The target is an excisionase family DNA-binding protein from Desulfosporosinus.

Target sequence: MDDKRVSPLDLEDVMKISEIAKKVKVNSNTVTRWCNKGYFPNAFRVGSSWRIPRADVENYIRQQTEKEIREGS

Starting antibody Fv, with the heavy chain (HC) and light chain (LC) each numbered sequentially: VH: QVQLQESGPGLVKPSETLSLTCTVSGGSIGNVELSWVRQPPGKGLEWIGYIGLGETTNYNPSLKSRLTISVDMSKSQFSLTLSSATAADTAVYYCAREELTEDSPYTEYWGQGTLVTVSS VL: DIVMTQSPLSLPVTPGEPASISCRSSQSLLNEEGVSRLAWYLQKPGQSPQLLIYLASNRASGVPDRFSGSGSGTDFTLKISRVEAEDVGVYYCMQDSGRRNTFGQGTRLEIK

Modelled complex:
């Protein structure tokens, strides 16, 4: 059994809010909203700051690419 | 133009399941937030829940044990079921859609609402 | 759960005069970016709700500039600088600072 989920012990594979906002070119408030709504299922807090596994961010990017292809934009 | 339309039975018997569908036209449902809100006659708005990215759901705690929200991408529809209906579930039910980003210009789209009465 | 409390609950206004509606939350709505996640909606008679203000002070698309939102944290105000007949309806504040959204009780604005 091979579990590909990011674990808390894989801290090198996590991103901060500011890094995600820069990467996807949205306001950091938008990324914070996504975290607070649970849209990054493996995201966790260190104090008041969010940490988001890279795999969760990559899933978001893939879903946006699929949306653009489906909508013909 | 994005348009939303609620559909489903207007009358539901007590203890049965309340089921509604919202059809979204003129816009995507895959990368948006899709919400249900209700309003008992003569009363205020009550948030039921939403389904968003990756089909992640968040529900009103008072309804959570009876509530399911789901999406059917092939039909551009999302649905609400509320089991074990009671008279307290009588309300106008609205569906709504918003983008995942709040970039200007920003707005939300709402259906016209549909009255569901729970009565014997 | 975050309780949203509006005042007044009923607001008769003479056309052309200003109106002000208050909303108070039981907890701070500030996120870690210093933004308060508070929205204002108008429900006109016989219609579905429509978004007026998001993030406490930003007007939604198509909303006239006579509507303005202000406040932060726990205390918020919607102002209408000059009430028009089409502004009649019920105004709701709503918070979405976490996973669970909540509405205020509503403020019914009526023309005298």
């Amino acid at each position: 059994m091979d579990d590909k989920r990011v674990s808390p012990l894989d801290l090198e594979d996590v991103m901060k809010i500011s890094e995600i906002a820069k990467k996807v070119k949205v306001n950091s408030n938008t990324v914070t909203r996504w975290c607070n709504k649970g849209y990054f299922p493996n995201a966790f807090r260190v104090g008041s700051s969010w940490r988001i596994p890279r795999a969760d961010v990559e899933n978001y990017i893939r879903q946006q690419t699929e949306k653009e292809i489906r909508e013909g934009s | 133009q994005v348009q939303l339309q609620e559909s489903g039975p207007g009358l539901v018997k007590p203890s049965e399941t309340l089921s509604l569908t919202c059809t979204v036209s003129g816009g995507s449902i895959g990368n948006v937030e899709l919400s249900w809100v209700r309003q008992p006659p003569g009363k205020g708005l009550e948030w039921i829940g939403y389904i968003g990215l990756g089909e992640t759901t968040n529900y009103n705690p008072s309804l959570k044990s009876r509530l399911t929200i789901s999406v059917d991408m092939s039909k551009s529809q999302f649905s609400l079921t509320l089991s074990s209906a009671t008279a307290a579930d009588t309300a106008v039910y609205y569906c709504a859609r918003e983008e995942l980003t709040e970039d200007s210009p920003y707005t939300e789209y709402w259906g016209q609402g549909t009255l569901v009465t729970v009565s014997s | 759960d975050i309780v949203m409390t509006q005042s007044p609950l009923s607001l008769p206004v003479t056309p052309g005069e200003p109106a002000s509606i208050s909303c108070r939350s039981s907890q701070s709505l500030l996120n870690e970016e210093g933004v308060s996640r508070l929205a204002w909606y108008l429900q006109k008679p016989g219609q579905s709700p429509q978004l007026l203000i998001y993030l406490a002070s930003n007007r939604a698309s198509g909303v006239p500039d006579r509507f303005s939102g202000s406040g932060s944290g726990t205390d918020f105000t919607l102002k209408i600088s000059r009430v028009e007949a089409e502004d009649v309806g019920v105004y709701y504040c709503m918070q979405d600072s976490g996973r669970r959204n909540t509405f205020g009780q509503g403020t019914r604005l009526e023309i005298k």

All structures and binding effects here are computational predictions, with no experimental measurements behind them.

## Round 1: HC G52S/L53R

Both swaps are in CDR-H2, where G52 grazes target Y39 and L53 rests against target Y39 and Y60. The pair is predicted to be strongly deleterious, and the starting design remains the parent. No reliable binding pose emerges. Added bulk beside the aromatic rings may be responsible, but the swaps cannot be judged separately.

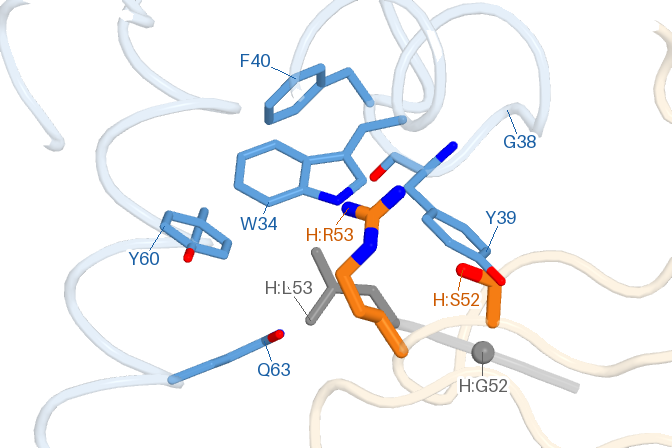
HC G52S/L53R laid onto the parent's pose near target W34, Y39 and Y60, with old side chains gray, new ones orange and target residues blue. Each close-up shows one of several predicted models, with close polar atoms joined by dashes; the discussion ignores those that don't recur across predictions.

## Round 2: LC G98S

G98, in CDR-L3, lightly contacts target N36 and K37. Predicted affinity is lower with serine, so the swap is dropped. S98 makes the same faint contacts, and LC N101 gains a hydrogen bond to target K37. These contacts do not explain the loss; the loop may need glycine's backbone freedom.

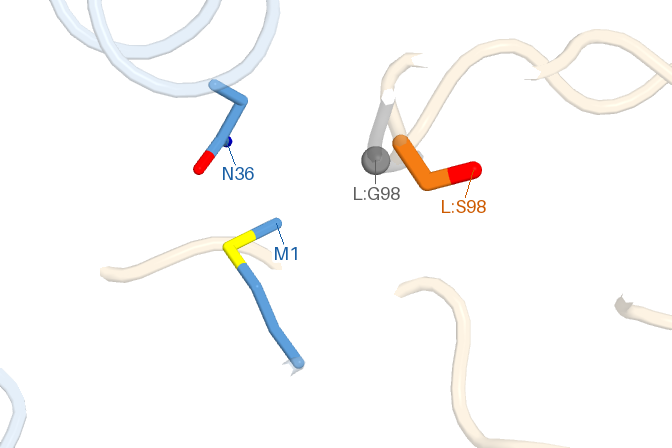
LC G98S with target M1 and N36.

## Round 3: HC E102P and LC G98S

HC E102, in CDR-H3, hydrogen-bonds to target N29 and forms a salt bridge with target R33, while LC G98 skims target N36 and K37. The result is a large predicted loss, and the parent stays. The variant cannot be placed with confidence. G98S is already unfavorable alone, and proline plausibly adds to the damage by removing a charge and constraining the loop.

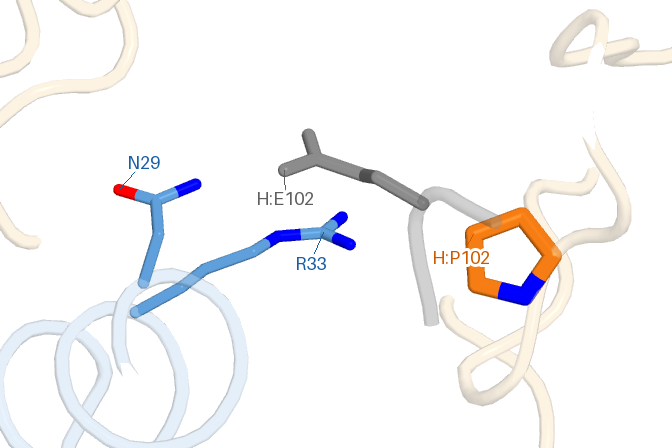
HC E102P laid onto the parent's pose beside target N29 and R33.

## Round 4: HC L53G and LC R100Q

HC L53 lies against target Y39 and Y60, whereas LC R100, in CDR-L3, has no lasting target contact. The combination is predicted to be beneficial and becomes the parent.

G53 only brushes the two tyrosines, and Q100 also lacks a steady contact. New hydrogen bonds appear in CDR-H1: the HC G30 backbone reaches target K67, and HC N31 reaches target E68 and the Q64 backbone. Removing leucine may let the heavy chain settle closer to this helix, while losing arginine may reduce repulsion from a basic surface. Neither swap is tested alone.

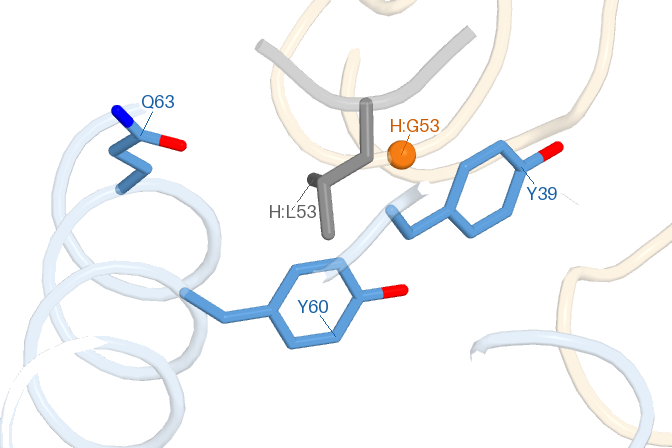
HC L53G with target Y39, Y60 and Q63.

## Round 5: HC G52A/E102S

G52 sits at the edge of target Y39. In the new parent, E102 hydrogen-bonds to target N29 and, through its backbone, to target T30. Predicted affinity is much lower, and both swaps are discarded. The model finds no dependable pose. This is another large loss with a side chain at HC 52, although shortening E102 could also contribute.

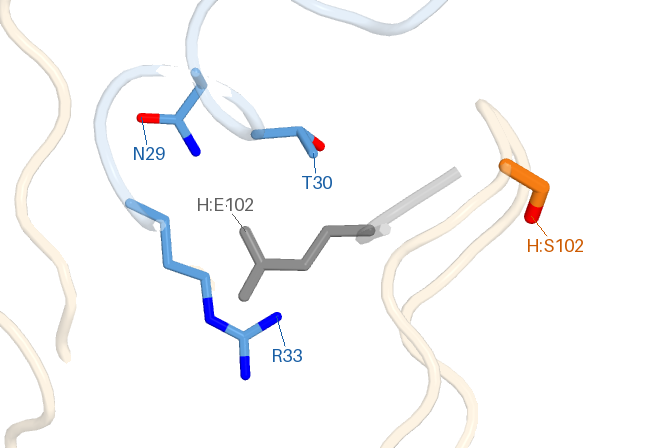
HC E102S laid onto the parent's pose near target N29, T30 and R33.

## Round 6: HC G54D and LC E32V

HC G54, in CDR-H2, makes glancing contact with target Y60, Q63 and Q64. LC E32, in CDR-L1, leans on target T32 and W50. A large predicted loss leaves the parent in place.

The pose shifts, leaving D54 without a stable partner and V32 just reaching target Q63. Hydrogen bonds from HC S28, G30 and N31 to target E71, K67 and Q64 disappear. Valine may be too short and nonpolar to hold CDR-L1 in position, or aspartate may unsettle CDR-H2.

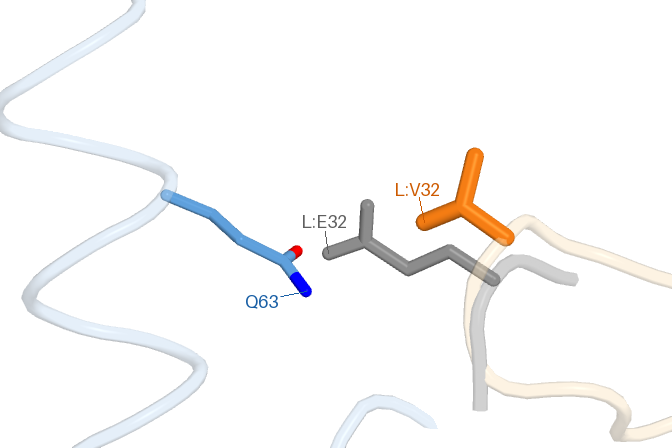
LC E32V near target Q63, with the parent laid onto the new pose.

## Round 7: HC E33V/L100W

E33, in CDR-H1, forms salt bridges with target R33 and K37 and a hydrogen bond with target Y39. L100, in CDR-H3, nestles against target W34 and makes backbone hydrogen bonds to target R33 and W34. These swaps are predicted to be highly deleterious and are not kept. No convincing complex results. Valine cannot replace the glutamate's polar bonds, and tryptophan may be too large for the leucine's space; either could be enough.

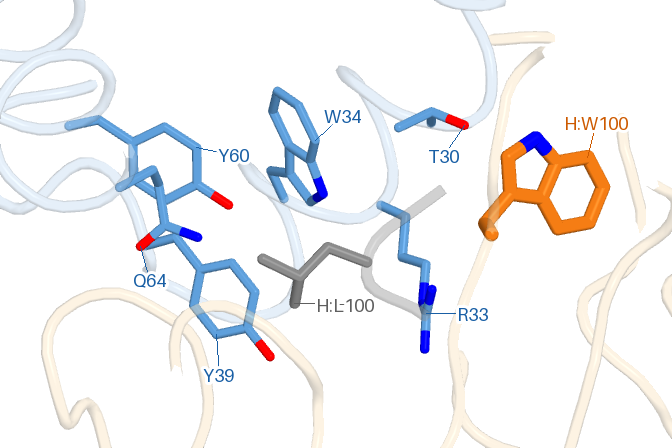
HC L100W laid onto the parent's pose among target R33, W34, Y39 and Y60.

## Round 8: HC G54F

G54 has only light contact with target Y60, Q63 and Q64. Phenylalanine gives a predicted loss, so glycine stays. The ring spreads across target Y39, F40, P41, N59, Y60 and Q63, but the backbone hydrogen bond from HC E102 to target T30 is lost. The added contact may come at the cost of straining CDR-H2 or nudging the other loops out of place.

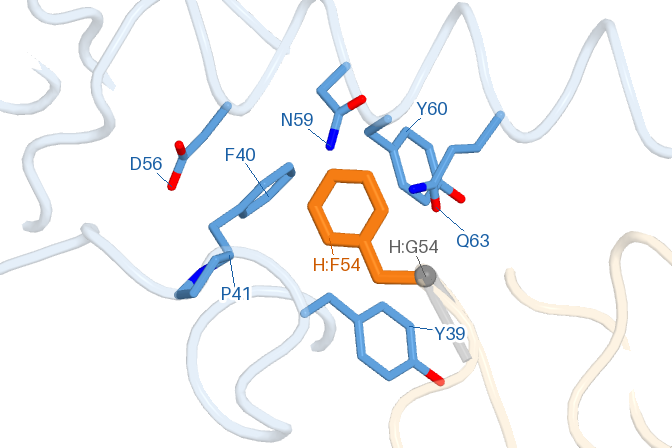
HC G54F with target Y39, F40, P41, N59, Y60 and Q63.

## Round 9: HC T56I and LC R37F

HC T56, in CDR-H2, rests on target Y39. LC R37, in CDR-L1, lies against target R33 despite their like charges. With both swapped, predicted affinity is far lower, and the parent is retained.

I56 keeps the Y39 contact, F37 meets target T32 and R33, and HC Y106 also moves against R33. However, R33 loses its salt bridge with HC E33 and its hydrogen bonds to the HC E99 and L100 backbones. Disruption of this network probably outweighs any relief of repulsion, though neither swap is isolated.

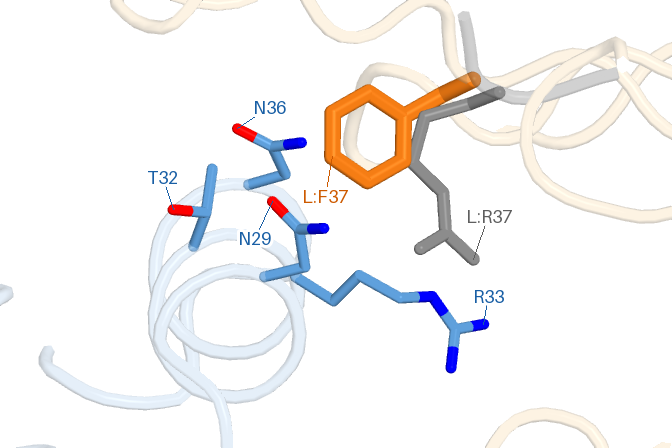
LC R37F with target N29, T32, R33 and N36.

## Round 10: HC P105T

P105 sits in CDR-H3 and makes no persistent contact with the target. Threonine is predicted to be strongly deleterious, so the proline is kept. The variant has no trustworthy pose. Direct contacts cannot account for this, which suggests that proline shapes the loop presenting HC L100, T101 and E102.

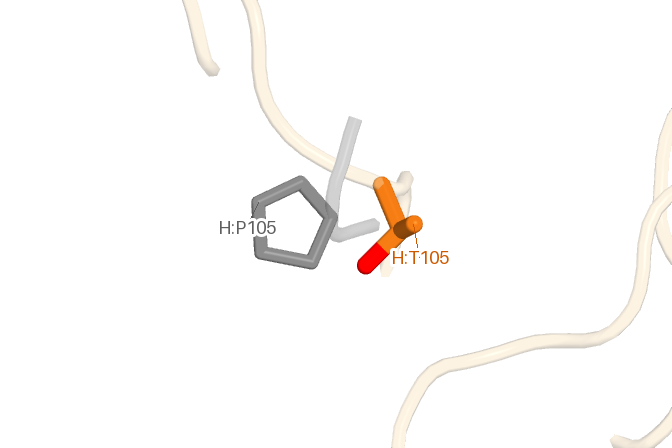
HC P105T laid onto the parent's pose, with no target residue close enough to draw.

## Round 11: HC G54F/L100I

G54 skirts target Y60, Q63 and Q64, while L100 contacts target W34 and hydrogen-bonds through its backbone to target R33 and W34. The outcome is a predicted loss, and the parent is unchanged.

F54 lies on target Y39 and Y60, and I100 keeps the W34 interactions but loses the R33 bond. The HC N31 bond to target Q64 and the HC Y50 contact with target K37 also go. G54F is unfavorable alone, so isoleucine fails to rescue it but is not necessarily harmful itself.

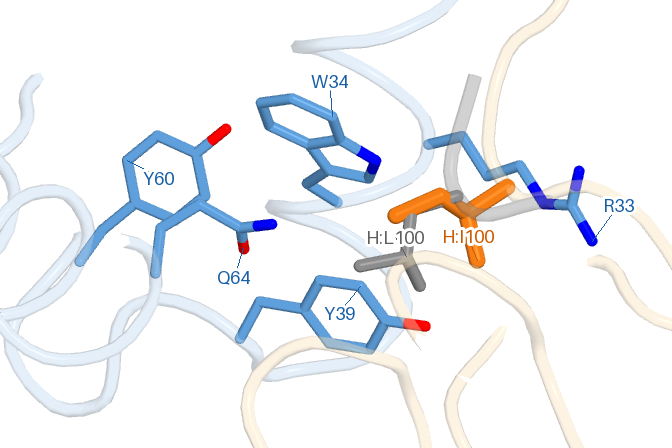
HC L100I with target R33, W34, Y39, Y60 and Q64.

## Round 12: LC G98S

The serine swap returns in the round 4 parent, where G98 still brushes target N36 and K37. It is again predicted to be deleterious and is set aside. S98 grazes only N36. In CDR-L1, V35 gains contact with target N29, while E33 loses a hydrogen bond to target T32. A loss in both backgrounds supports the idea that this loop prefers glycine.

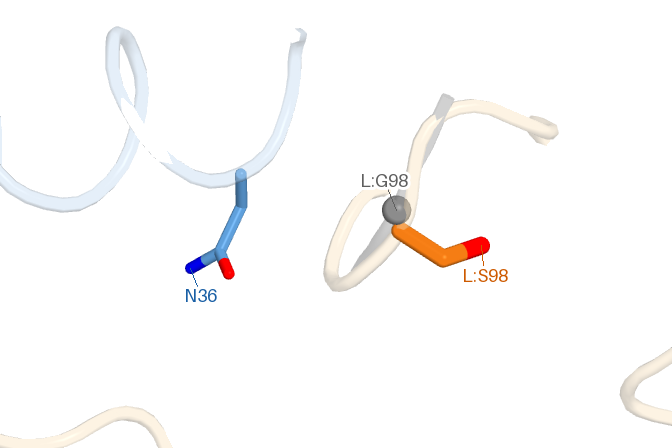
LC G98S beside target N36.

## Round 13: LC R37Q/G98T

R37 presses against the similarly charged target R33, and G98 lies just within reach of target N36 and K37. Predicted affinity is much lower, so neither swap is carried forward. The binding pose is left unresolved. Branched threonine may suit LC 98 even less than serine does, and R37 may have a structural role despite its charge.

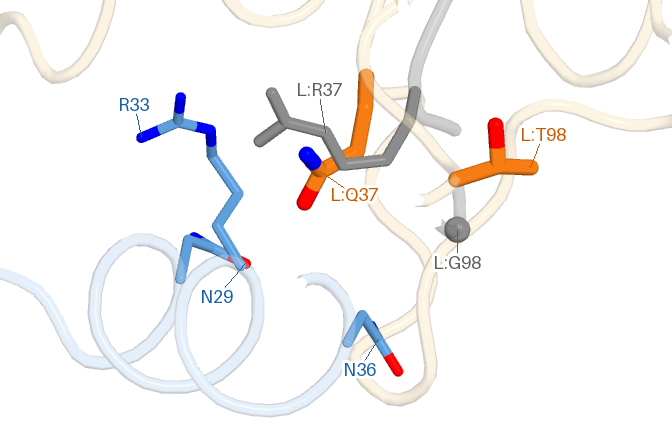
LC R37Q/G98T near target N29, R33 and N36.

## Round 14: HC E102S and LC N31S

Both old residues hydrogen-bond to target N29. HC E102 also bonds to target T30 through its backbone, and LC N31, in CDR-L1, contacts target T32. The pair brings a predicted loss and is dropped.

S102 retains only a faint contact with T30, and S31 with N29 and T32, so the serines appear too short to keep the N29 bonds. A new hydrogen bond from the LC S97 backbone to target N36 does not compensate. Since E102S permits a pose here, suspicion for round 5 falls more on G52A.

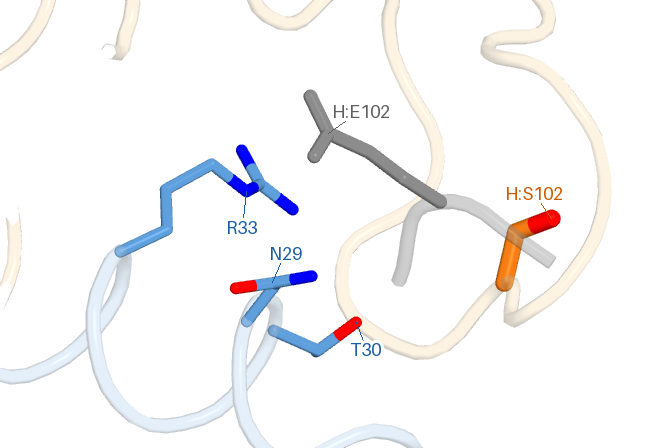
HC E102S with target N29, T30 and R33.

## Round 15: HC G52M and LC G98Q

HC G52 marginally contacts target Y39, as LC G98 does target N36 and K37. The double swap is predicted to be severely deleterious, and the parent stands. The antibody adopts a different pose, with M52 against target R33 and Q98 lacking any steady partner. The original arrangement probably cannot accommodate a long side chain at one or both sites.

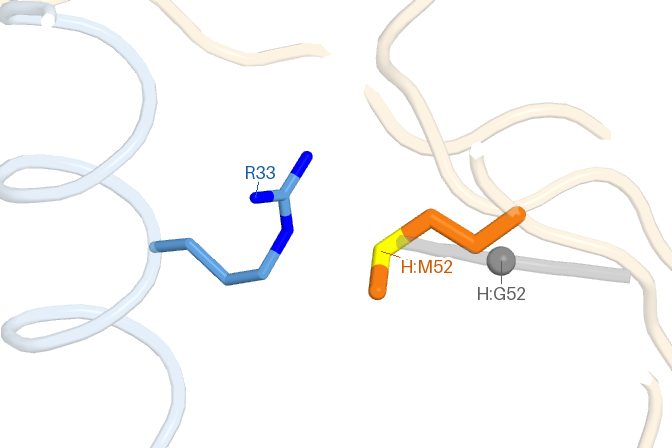
HC G52M near target R33, with the parent laid onto the new pose.

## Round 16: HC S28K

S28, in CDR-H1, hydrogen-bonds to target E71. Predicted affinity is higher with lysine, and this variant becomes the parent.

K28 forms a salt bridge with target E68 and lies along E71, while HC L100 gains contact with target Y39. The hydrogen bonds from HC G30 to target K67 and from HC E102 to target N29 are lost. A long, positive side chain likely suits the two glutamates, which sit about a helical turn apart.

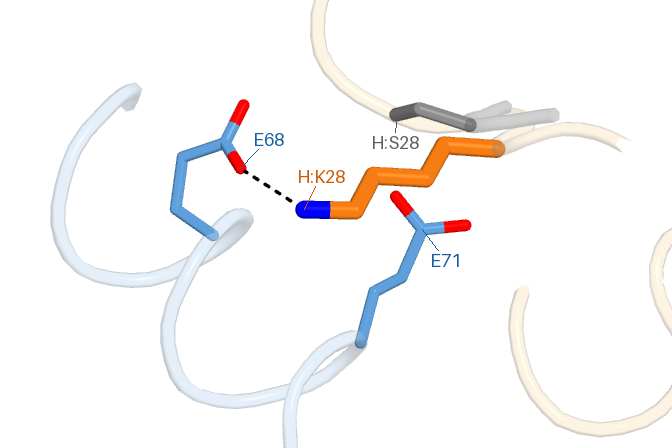
HC S28K with target E68 and E71.

## What the target favors

The best design carries HC S28K/L53G and LC R100Q. Its predicted affinity is much higher than that of the starting design, and its interface is modelled with moderate confidence.

Final sequence: VH: QVQLQESGPGLVKPSETLSLTCTVSGGKIGNVELSWVRQPPGKGLEWIGYIGGGETTNYNPSLKSRLTISVDMSKSQFSLTLSSATAADTAVYYCAREELTEDSPYTEYWGQGTLVTVSS VL: DIVMTQSPLSLPVTPGEPASISCRSSQSLLNEEGVSRLAWYLQKPGQSPQLLIYLASNRASGVPDRFSGSGSGTDFTLKISRVEAEDVGVYYCMQDSGRQNTFGQGTRLEIK

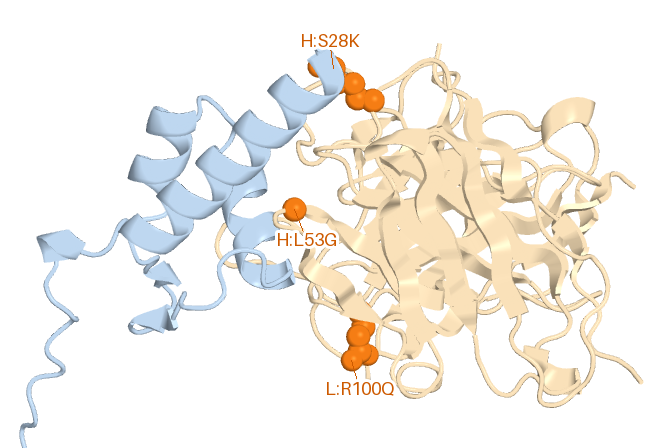
The final complex, with the target pale blue, the antibody pale orange and side chains that differ from the start as orange spheres.

The predictions favor acidic side chains facing target R33 and K37, supplied by HC E33, E98 and E102. Beside them, leucine at HC 100 fits against target W34 and Y39. CDR-L1 contributes polar groups with enough reach: LC N31 bonds to target N29, LC E32 to target R45 and W50, and LC E33 to target S28 and T32.

Along the target's C-terminal helix, the favored residues are lysine at HC 28 for target E68 and E71, and asparagine at HC 31 for target Q64 and E68. HC E55 pairs with target K67, and framework residue HC M73 rests on the same helix.

The predictions also favor preserving residues that probably set loop shape. Single swaps support keeping HC G54, HC P105 and LC G98, while the cases for glycine at HC 52 and 53 and arginine at LC 37 rest on paired swaps. They argue against adding bulk to CDR-H2, shortening both partners of target N29, or trading the polar network around target R33 for extra hydrophobic contact.